Q: The target is a bacterial S-adenosylmethionine decarboxylase proenzyme: MGKTQKNVGRHIVADLWGCNSEYLDDVSIVQEFMNNAARAANATVLNSVFHTFLPHGVSGAVIIAESHLAIHTWSELCLASIDIYTCGDKADPWKAFNYLKDAFQSKKHTVTELKRGIFEADENFDLQKNYKEQISG

The starting binder is a nanobody: QVQLQESGGGLVQPGGSLRLSCAASGFTFSKYQMYWVRQAPEKGLEWVSTIMAKGNITYYKDSVKGRFTVSRDNAKNTLYLQMNSLKPEDAAQYYCATIGPGKNGRRYRGQGTQVTVSS

Structure prediction before any mutation:
Amino acid sequence: MGKTQKNVGRHIVADLWGCNSEYLDDVSIVQEFMNNAARAANATVLNSVFHTFLPHGVSGAVIIAESHLAIHTWSELCLASIDIYTCGDKADPWKAFNYLKDAFQSKKHTVTELKRGIFEADENFDLQKNYKEQISG
Amino acid sequence: QVQLQESGGGLVQPGGSLRLSCAASGFTFSKYQMYWVRQAPEKGLEWVSTIMAKGNITYYKDSVKGRFTVSRDNAKNTLYLQMNSLKPEDAAQYYCATIGPGKNGRRYRGQGTQVTVSS
Repeated sequence: MGKTQKNVGRHIVADLWGCNSEYLDDVSIVQEFMNNAARAANATVLNSVFHTFLPHGVSGAVIIAESHLAIHTWSELCLASIDIYTCGDKADPWKAFNYLKDAFQSKKHTVTELKRGIFEADENFDLQKNYKEQISG
Repeated sequence: QVQLQESGGGLVQPGGSLRLSCAASGFTFSKYQMYWVRQAPEKGLEWVSTIMAKGNITYYKDSVKGRFTVSRDNAKNTLYLQMNSLKPEDAAQYYCATIGPGKNGRRYRGQGTQVTVSS
């Protein structure tokens, strides 16, 4: 019986350099961009929280039904560090990444996608189908 | 003073088309990204589309992609939303919005225009 590697989620970690520093230091802008990035990824936003640090910087997170987005900014370095973690097939974390890159006017970036929750299963394994069979009686 | 004024809404049948416009004034329109958002009865505001300042980069909610086209004319300070293949689910009050000029990135939104799709 054939086995294939599967993953529960996709996790983008990225640094956006050369961003507009006024945006990075404004909690209202960071919050709006992060929420819209989640929506651009086709994610369902549940809640978000953001905090301003002295003398500079914003940290925050958006909780989505598909997992989360997180950000920390260093406006003095024109830098935003971001995490975008999505589960399932509905949300595309690369759409959120590209949204944030464009919205913050990033001039260069580093980015890596990590597969999360890696396991081996039969080629025809389907979590939704297995759940339905368990409750059908 | 920043002003946003939507127009072009109306009643259409499923499958029909409408073109919404948003006239902007009181700021340098070409420097700011613009949004379309909508609100249906008993729902919160729902993001529909974003267009970046130069107009060359756009983003859409998945359910409207391929049917809606956002555009802007920076010489006329006008934002547009071409809506094709309209569905009953698209019925809503549509607003244009921006995080525009001013200290602390103030949010601006117009009064909206109603789109009604008969089912």

Where do they meet?

A: At a mostly helical site, including target Ile29, Glu32, Phe33, Tyr99 and Asp102, with target Asp26 and Asn42 in loops. The nanobody uses all three binding loops, CDR1 to CDR3, and some framework. Numbering is sequential along each chain, not by an antibody scheme. Every structure and outcome here is a computational prediction, not an assay result.

Q: The first round is Gln33Met, in the binder's CDR1, where glutamine rests against target Phe33. Would this variant lose grip?

A: Yes, its predicted grip loosens, so the start remains the working design. No reliable pose emerges, but the position may need glutamine's polar amide.

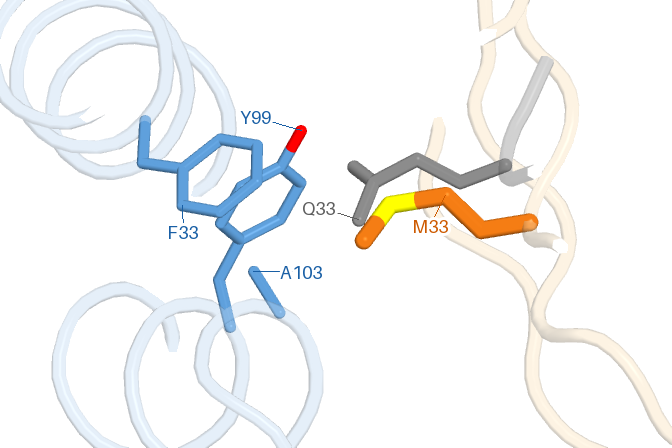
Gln33Met beside target Phe33, Tyr99 and Ala103, with the old side chain gray, the new one orange and target residues blue. In every panel, a dashed line is a polar contact in that particular model; the description keeps to bonds found in a majority of the models.

Q: In CDR3, Ile99 lies against target Ile29 and Glu32. Does Ile99Asn give better affinity?

A: No, poorer predicted affinity. The binding geometry becomes uncertain; plausibly a polar amide cannot replace isoleucine's hydrophobic packing.

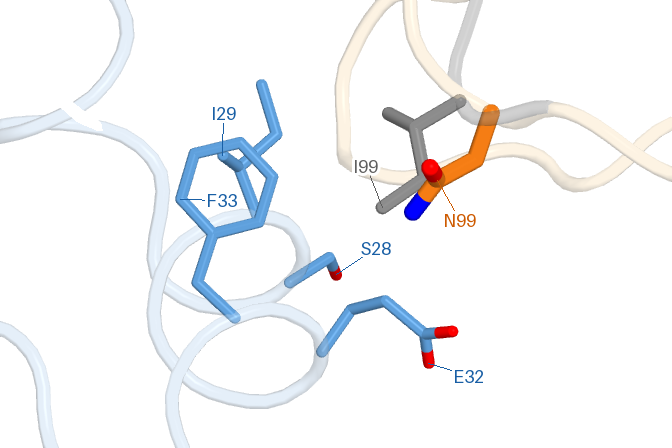
Ile99Asn with target Ser28, Ile29, Glu32 and Phe33.

Q: CDR3's Arg107 forms a salt bridge with target Glu32. Were the binder to carry Arg107Lys, how would it fare?

A: Likely far better, and this becomes the working design. Lysine makes the same salt bridge, so the contacts don't explain the gain. Its compact charged tip may simply fit better.

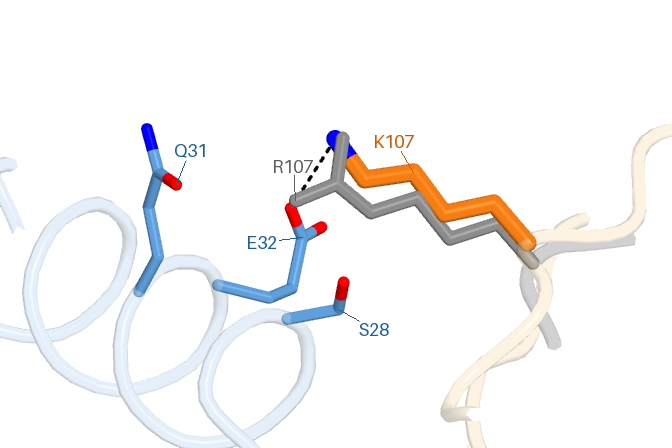
Arg107Lys with target Ser28, Gln31 and Glu32.

Q: CDR2's Tyr59 nestles against target Asn98 and Tyr99, hydrogen-bonding to their backbone and to target Asp102. Would Tyr59Thr lose grip?

A: Yes, its modelled grip loosens greatly, with no dependable pose. Threonine keeps a hydroxyl but is probably too short to reach those partners.

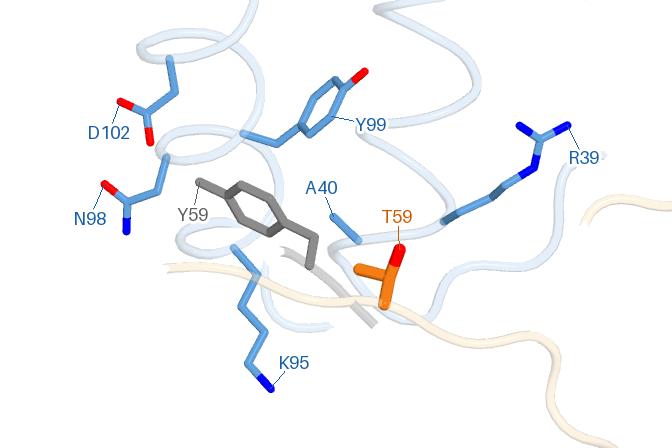
Tyr59Thr with target residues including Asn98, Tyr99 and Asp102.

Q: Met52, also in CDR2, contacts target Tyr99, Asp102 and Ala103. Does Met52Phe improve affinity?

A: No, computed affinity is far poorer, and the binder cannot be placed with confidence. A rigid ring may not fit where flexible methionine does.

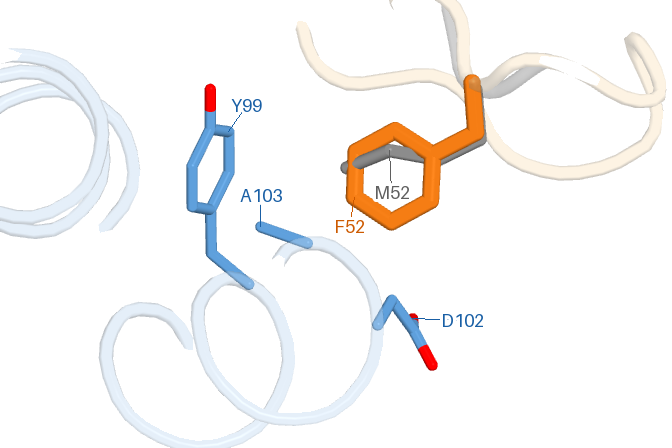
Met52Phe with target Tyr99, Asp102 and Ala103.

Q: Back at binder Tyr59, with its contacts to target Asn98, Tyr99 and Asp102, how would Tyr59Asn fare?

A: Likely far worse than the working design, again without a trustworthy pose. Asparagine can hydrogen-bond, which suggests that polarity is insufficient without the ring's reach and surface.

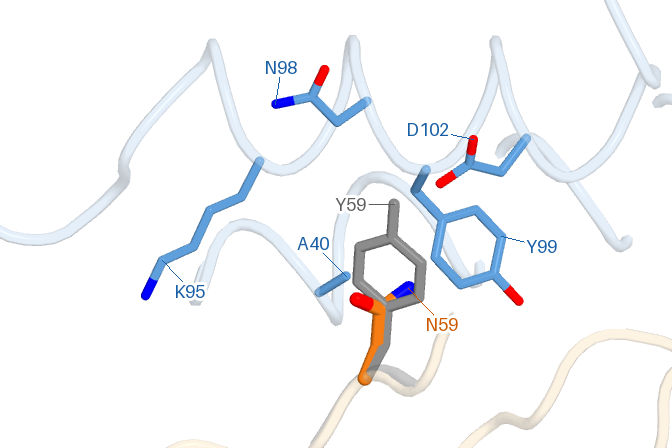
Tyr59Asn laid onto the earlier design's pose, near target Asn98, Tyr99 and Asp102.

Q: CDR2's Ile57 leans on target Asp102. If the Ile57Ser variant were made, would it lose grip?

A: No, its grip is predicted to tighten, and the swap joins Lys107 in the working design. Serine hydrogen-bonds to target Asp102, and a hydroxyl probably suits that carboxylate better than a hydrocarbon does. The gain comes despite a lost salt bridge between binder Asp62 and target Lys95.

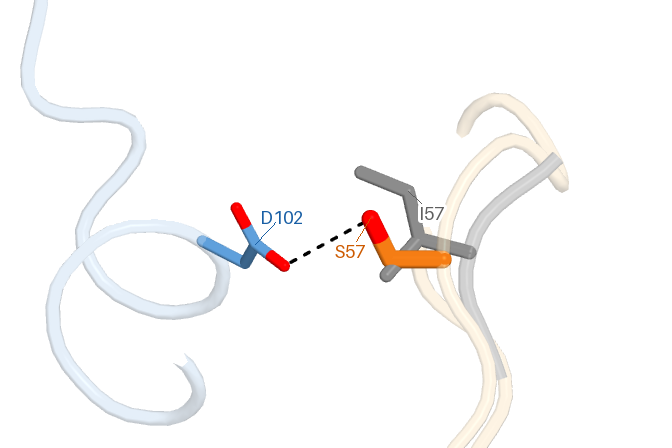
Ile57Ser beside target Asp102.

Q: Arg106 in CDR3 makes no lasting contact with the target. Does Arg106Lys give better affinity?

A: Yes, better predicted affinity, so the working design now carries Ser57, Lys106 and Lys107. Lysine has no consistent target partner either, so the contacts leave this gain unexplained.

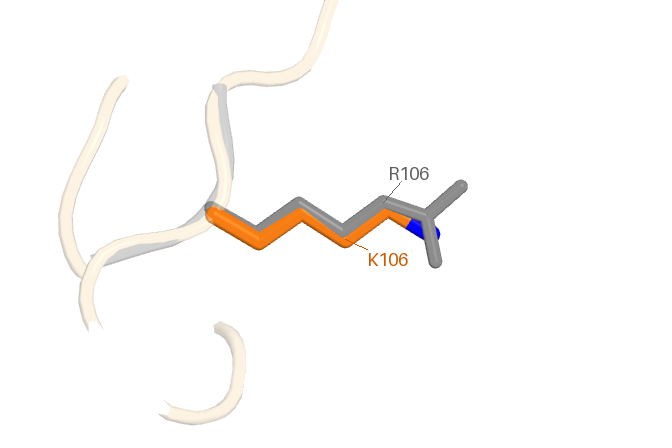
Arg106Lys, with no target residue close enough to draw.

Q: Binder Gln33 now hydrogen-bonds to target Tyr99 as well as touching target Phe33. How would Gln33Trp fare?

A: Likely far worse. No pose is convincing, but tryptophan is probably too bulky and unable to reproduce the amide's hydrogen bond.

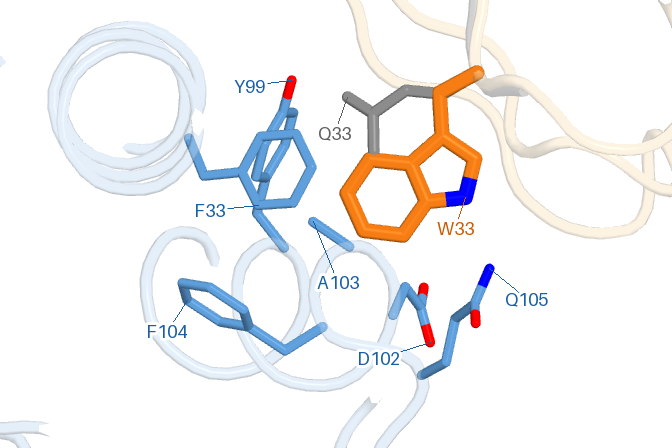
Gln33Trp laid onto the earlier design's pose, near target Phe33, Tyr99 and Ala103.

Q: CDR1's Tyr32 only grazes target Tyr23. Would Tyr32Leu lose grip?

A: Yes, the expected grip loosens sharply. Leucine makes no stable target contact, yet losing so faint a touch hardly explains the drop. The tyrosine may help shape the binder's own loops.

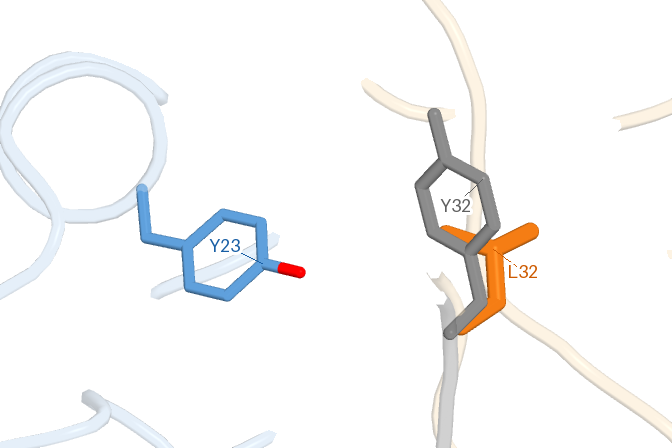
Tyr32Leu near target Tyr23.

Q: In CDR3, the backbone of Gly105 hydrogen-bonds to target Asp26. Does Gly105Tyr improve affinity?

A: No, predicted affinity is far poorer. The hydrogen bond disappears, and tyrosine merely brushes target Asp26, Ser28 and Ile29. Glycine can adopt backbone angles that other residues resist, and this loop may need them.

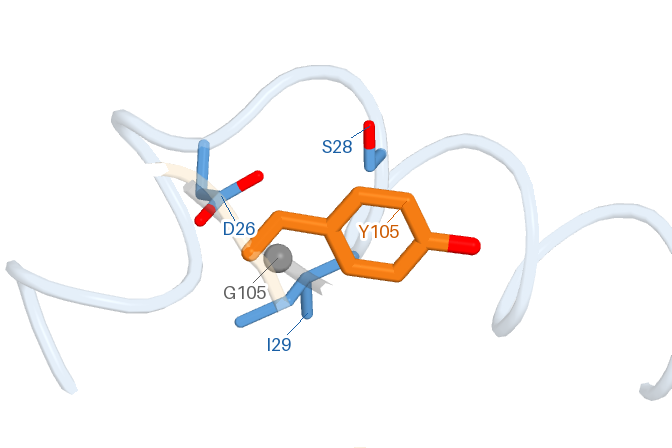
Gly105Tyr with target Asp26, Ser28 and Ile29.

Q: Next door, binder Asn104 lightly touches target Asp26 and Ser28. How would Asn104Lys fare?

A: Likely on par with the working design, which keeps asparagine. Lysine settles against target Asp26 without forming a salt bridge, perhaps why the added charge brings no benefit.

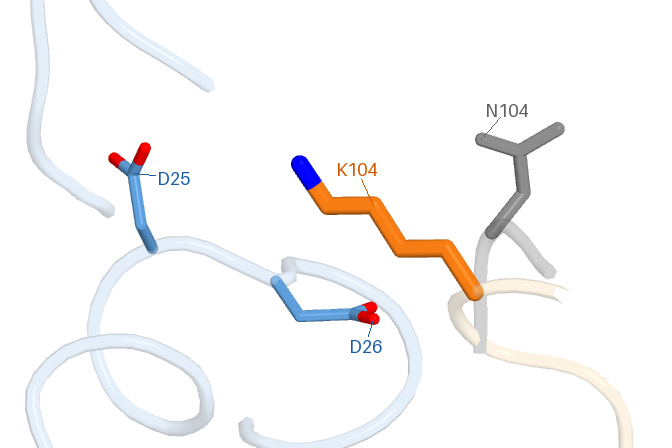
Asn104Lys with target Asp25 and Asp26.

Q: Binder Ser57 hydrogen-bonds to target Asp102. Would swapping back, with Ser57Ile, lose grip?

A: Yes, the computed grip loosens greatly, so serine stays. Isoleucine touches target Asp102 without the hydrogen bond, supporting the earlier round's suggestion that this carboxylate prefers a polar partner.

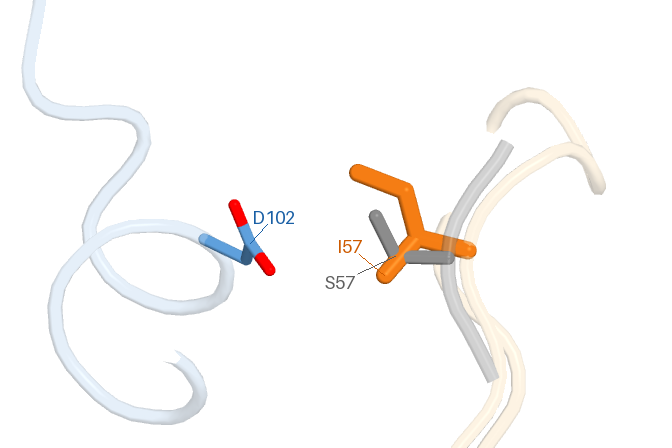
Ser57Ile beside target Asp102.

Q: Binder Lys107 has its salt bridge to target Glu32. Does Lys107His give better affinity?

A: No, poorer modelled affinity. Histidine still contacts target Glu32, but the salt bridge is gone, presumably because histidine is shorter and mostly uncharged at neutral pH.

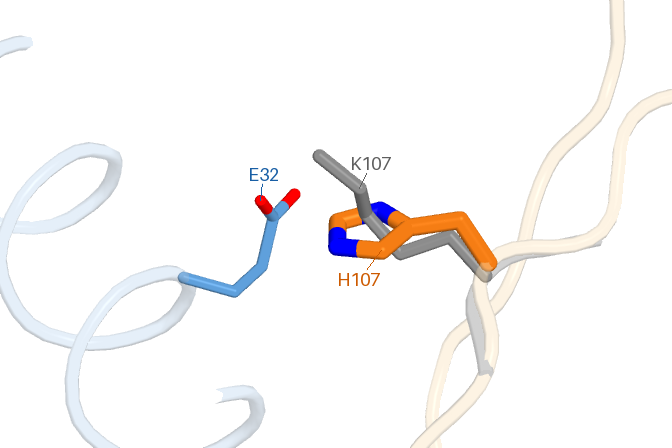
Lys107His beside target Glu32.

Q: Returning to binder Gly105 and its backbone bond to target Asp26, how would Gly105Arg fare?

A: Likely far worse. Arginine lies against target Glu22, Asp26 and Ile29 and forms a salt bridge with that glutamate, but the backbone bond is lost. Elsewhere, binder Gln33 gains a hydrogen bond to the backbone of target Ala103, while binder Lys107 gains packing against target Glu32 and binder Tyr35 loses it. The new contacts apparently cannot make up for disturbing the loop's glycine.

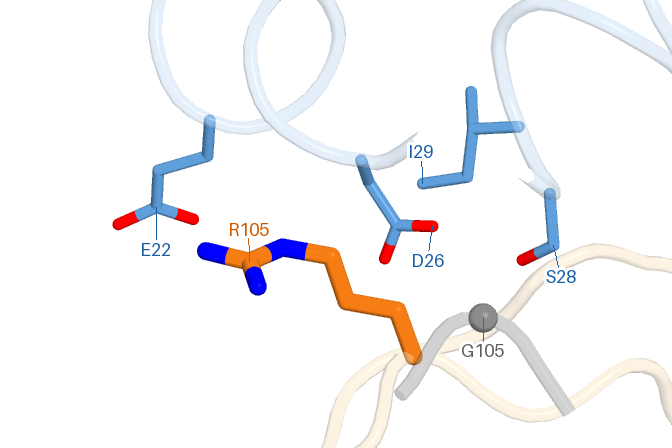
Gly105Arg with target Glu22, Asp26, Ser28 and Ile29.

Q: Binder Tyr59 now sits against target Ala40, Asn98 and Tyr99, hydrogen-bonding to the target's Asn98 backbone and Asp102. Would Tyr59Leu lose grip?

A: Yes, its predicted grip is much looser, and its placement is uncertain. Leucine is hydrophobic but has neither ring nor hydroxyl. Taken with threonine and asparagine, this suggests the site needs tyrosine's combination of reach, packing and hydrogen bonding.

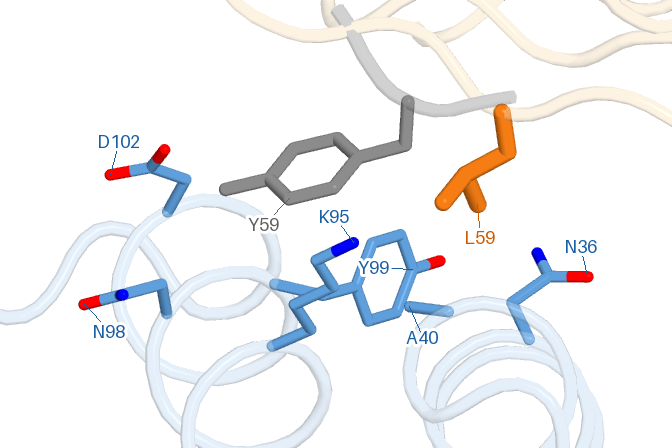
Tyr59Leu with target residues including Ala40, Asn98, Tyr99 and Asp102.

Q: Binder Gln33 still touches target Phe33 and hydrogen-bonds to target Tyr99. Does Gln33Glu improve affinity?

A: No, expected affinity is poorer. Glutamate keeps the contact with target Phe33 but loses the hydrogen bond. Since the shapes are nearly identical, the neutral amide is probably what matters.

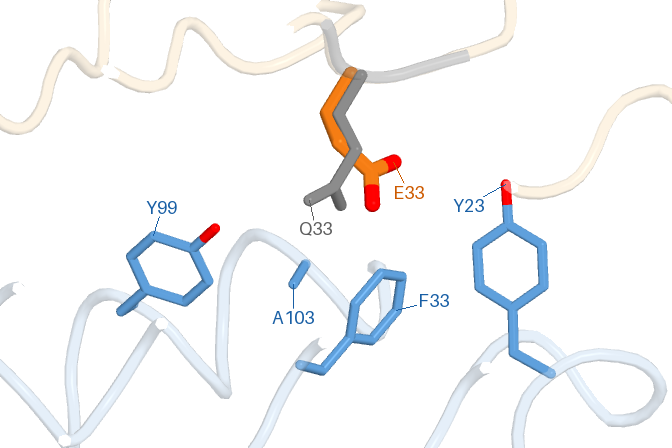
Gln33Glu with target Tyr23, Phe33, Tyr99 and Ala103.

Q: Which design ranks best overall?

A: The one carrying Ile57Ser, Arg106Lys and Arg107Lys. It is predicted to bind far better than the start, with a confidently modelled interface. Its sequence is: QVQLQESGGGLVQPGGSLRLSCAASGFTFSKYQMYWVRQAPEKGLEWVSTIMAKGNSTYYKDSVKGRFTVSRDNAKNTLYLQMNSLKPEDAAQYYCATIGPGKNGKKYRGQGTQVTVSS

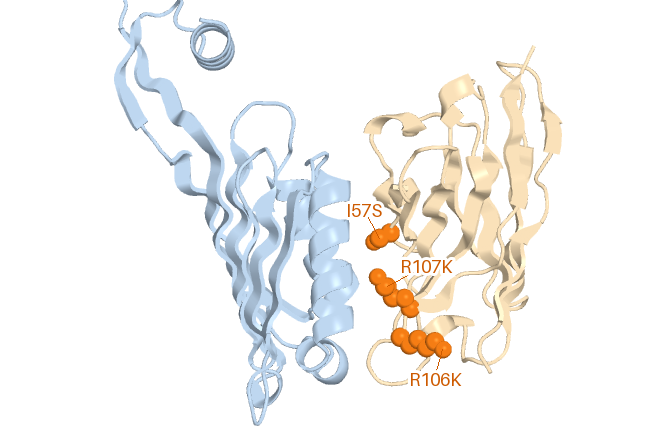
The whole final complex, with the target pale blue, the binder pale orange and side chains that differ from the start as orange spheres.

Q: What does this target want from a binder?

A: The predictions favor a suitable partner for each of three acidic target residues: lysine at binder position 107 for Glu32, the hydroxyls of binder Ser57 and Tyr59 for Asp102, and the backbone of binder Gly105 for Asp26. Around target Phe33 and Tyr99, they favor a neutral amide at binder position 33 and flexible methionine at 52, while hydrophobic binder Ile99 covers target Ile29. They also prefer binder Tyr32 and Lys106, for reasons the contacts don't reveal. Binder Tyr35, Trp47, Thr50 and Asp62 contact the target too, though no round varies them.

The predictions argue against large aromatic rings at binder positions 33 and 52, smaller replacements for Tyr59, isoleucine at 57, asparagine at 99, histidine at 107 and bulky side chains at 105, even one that adds a salt bridge.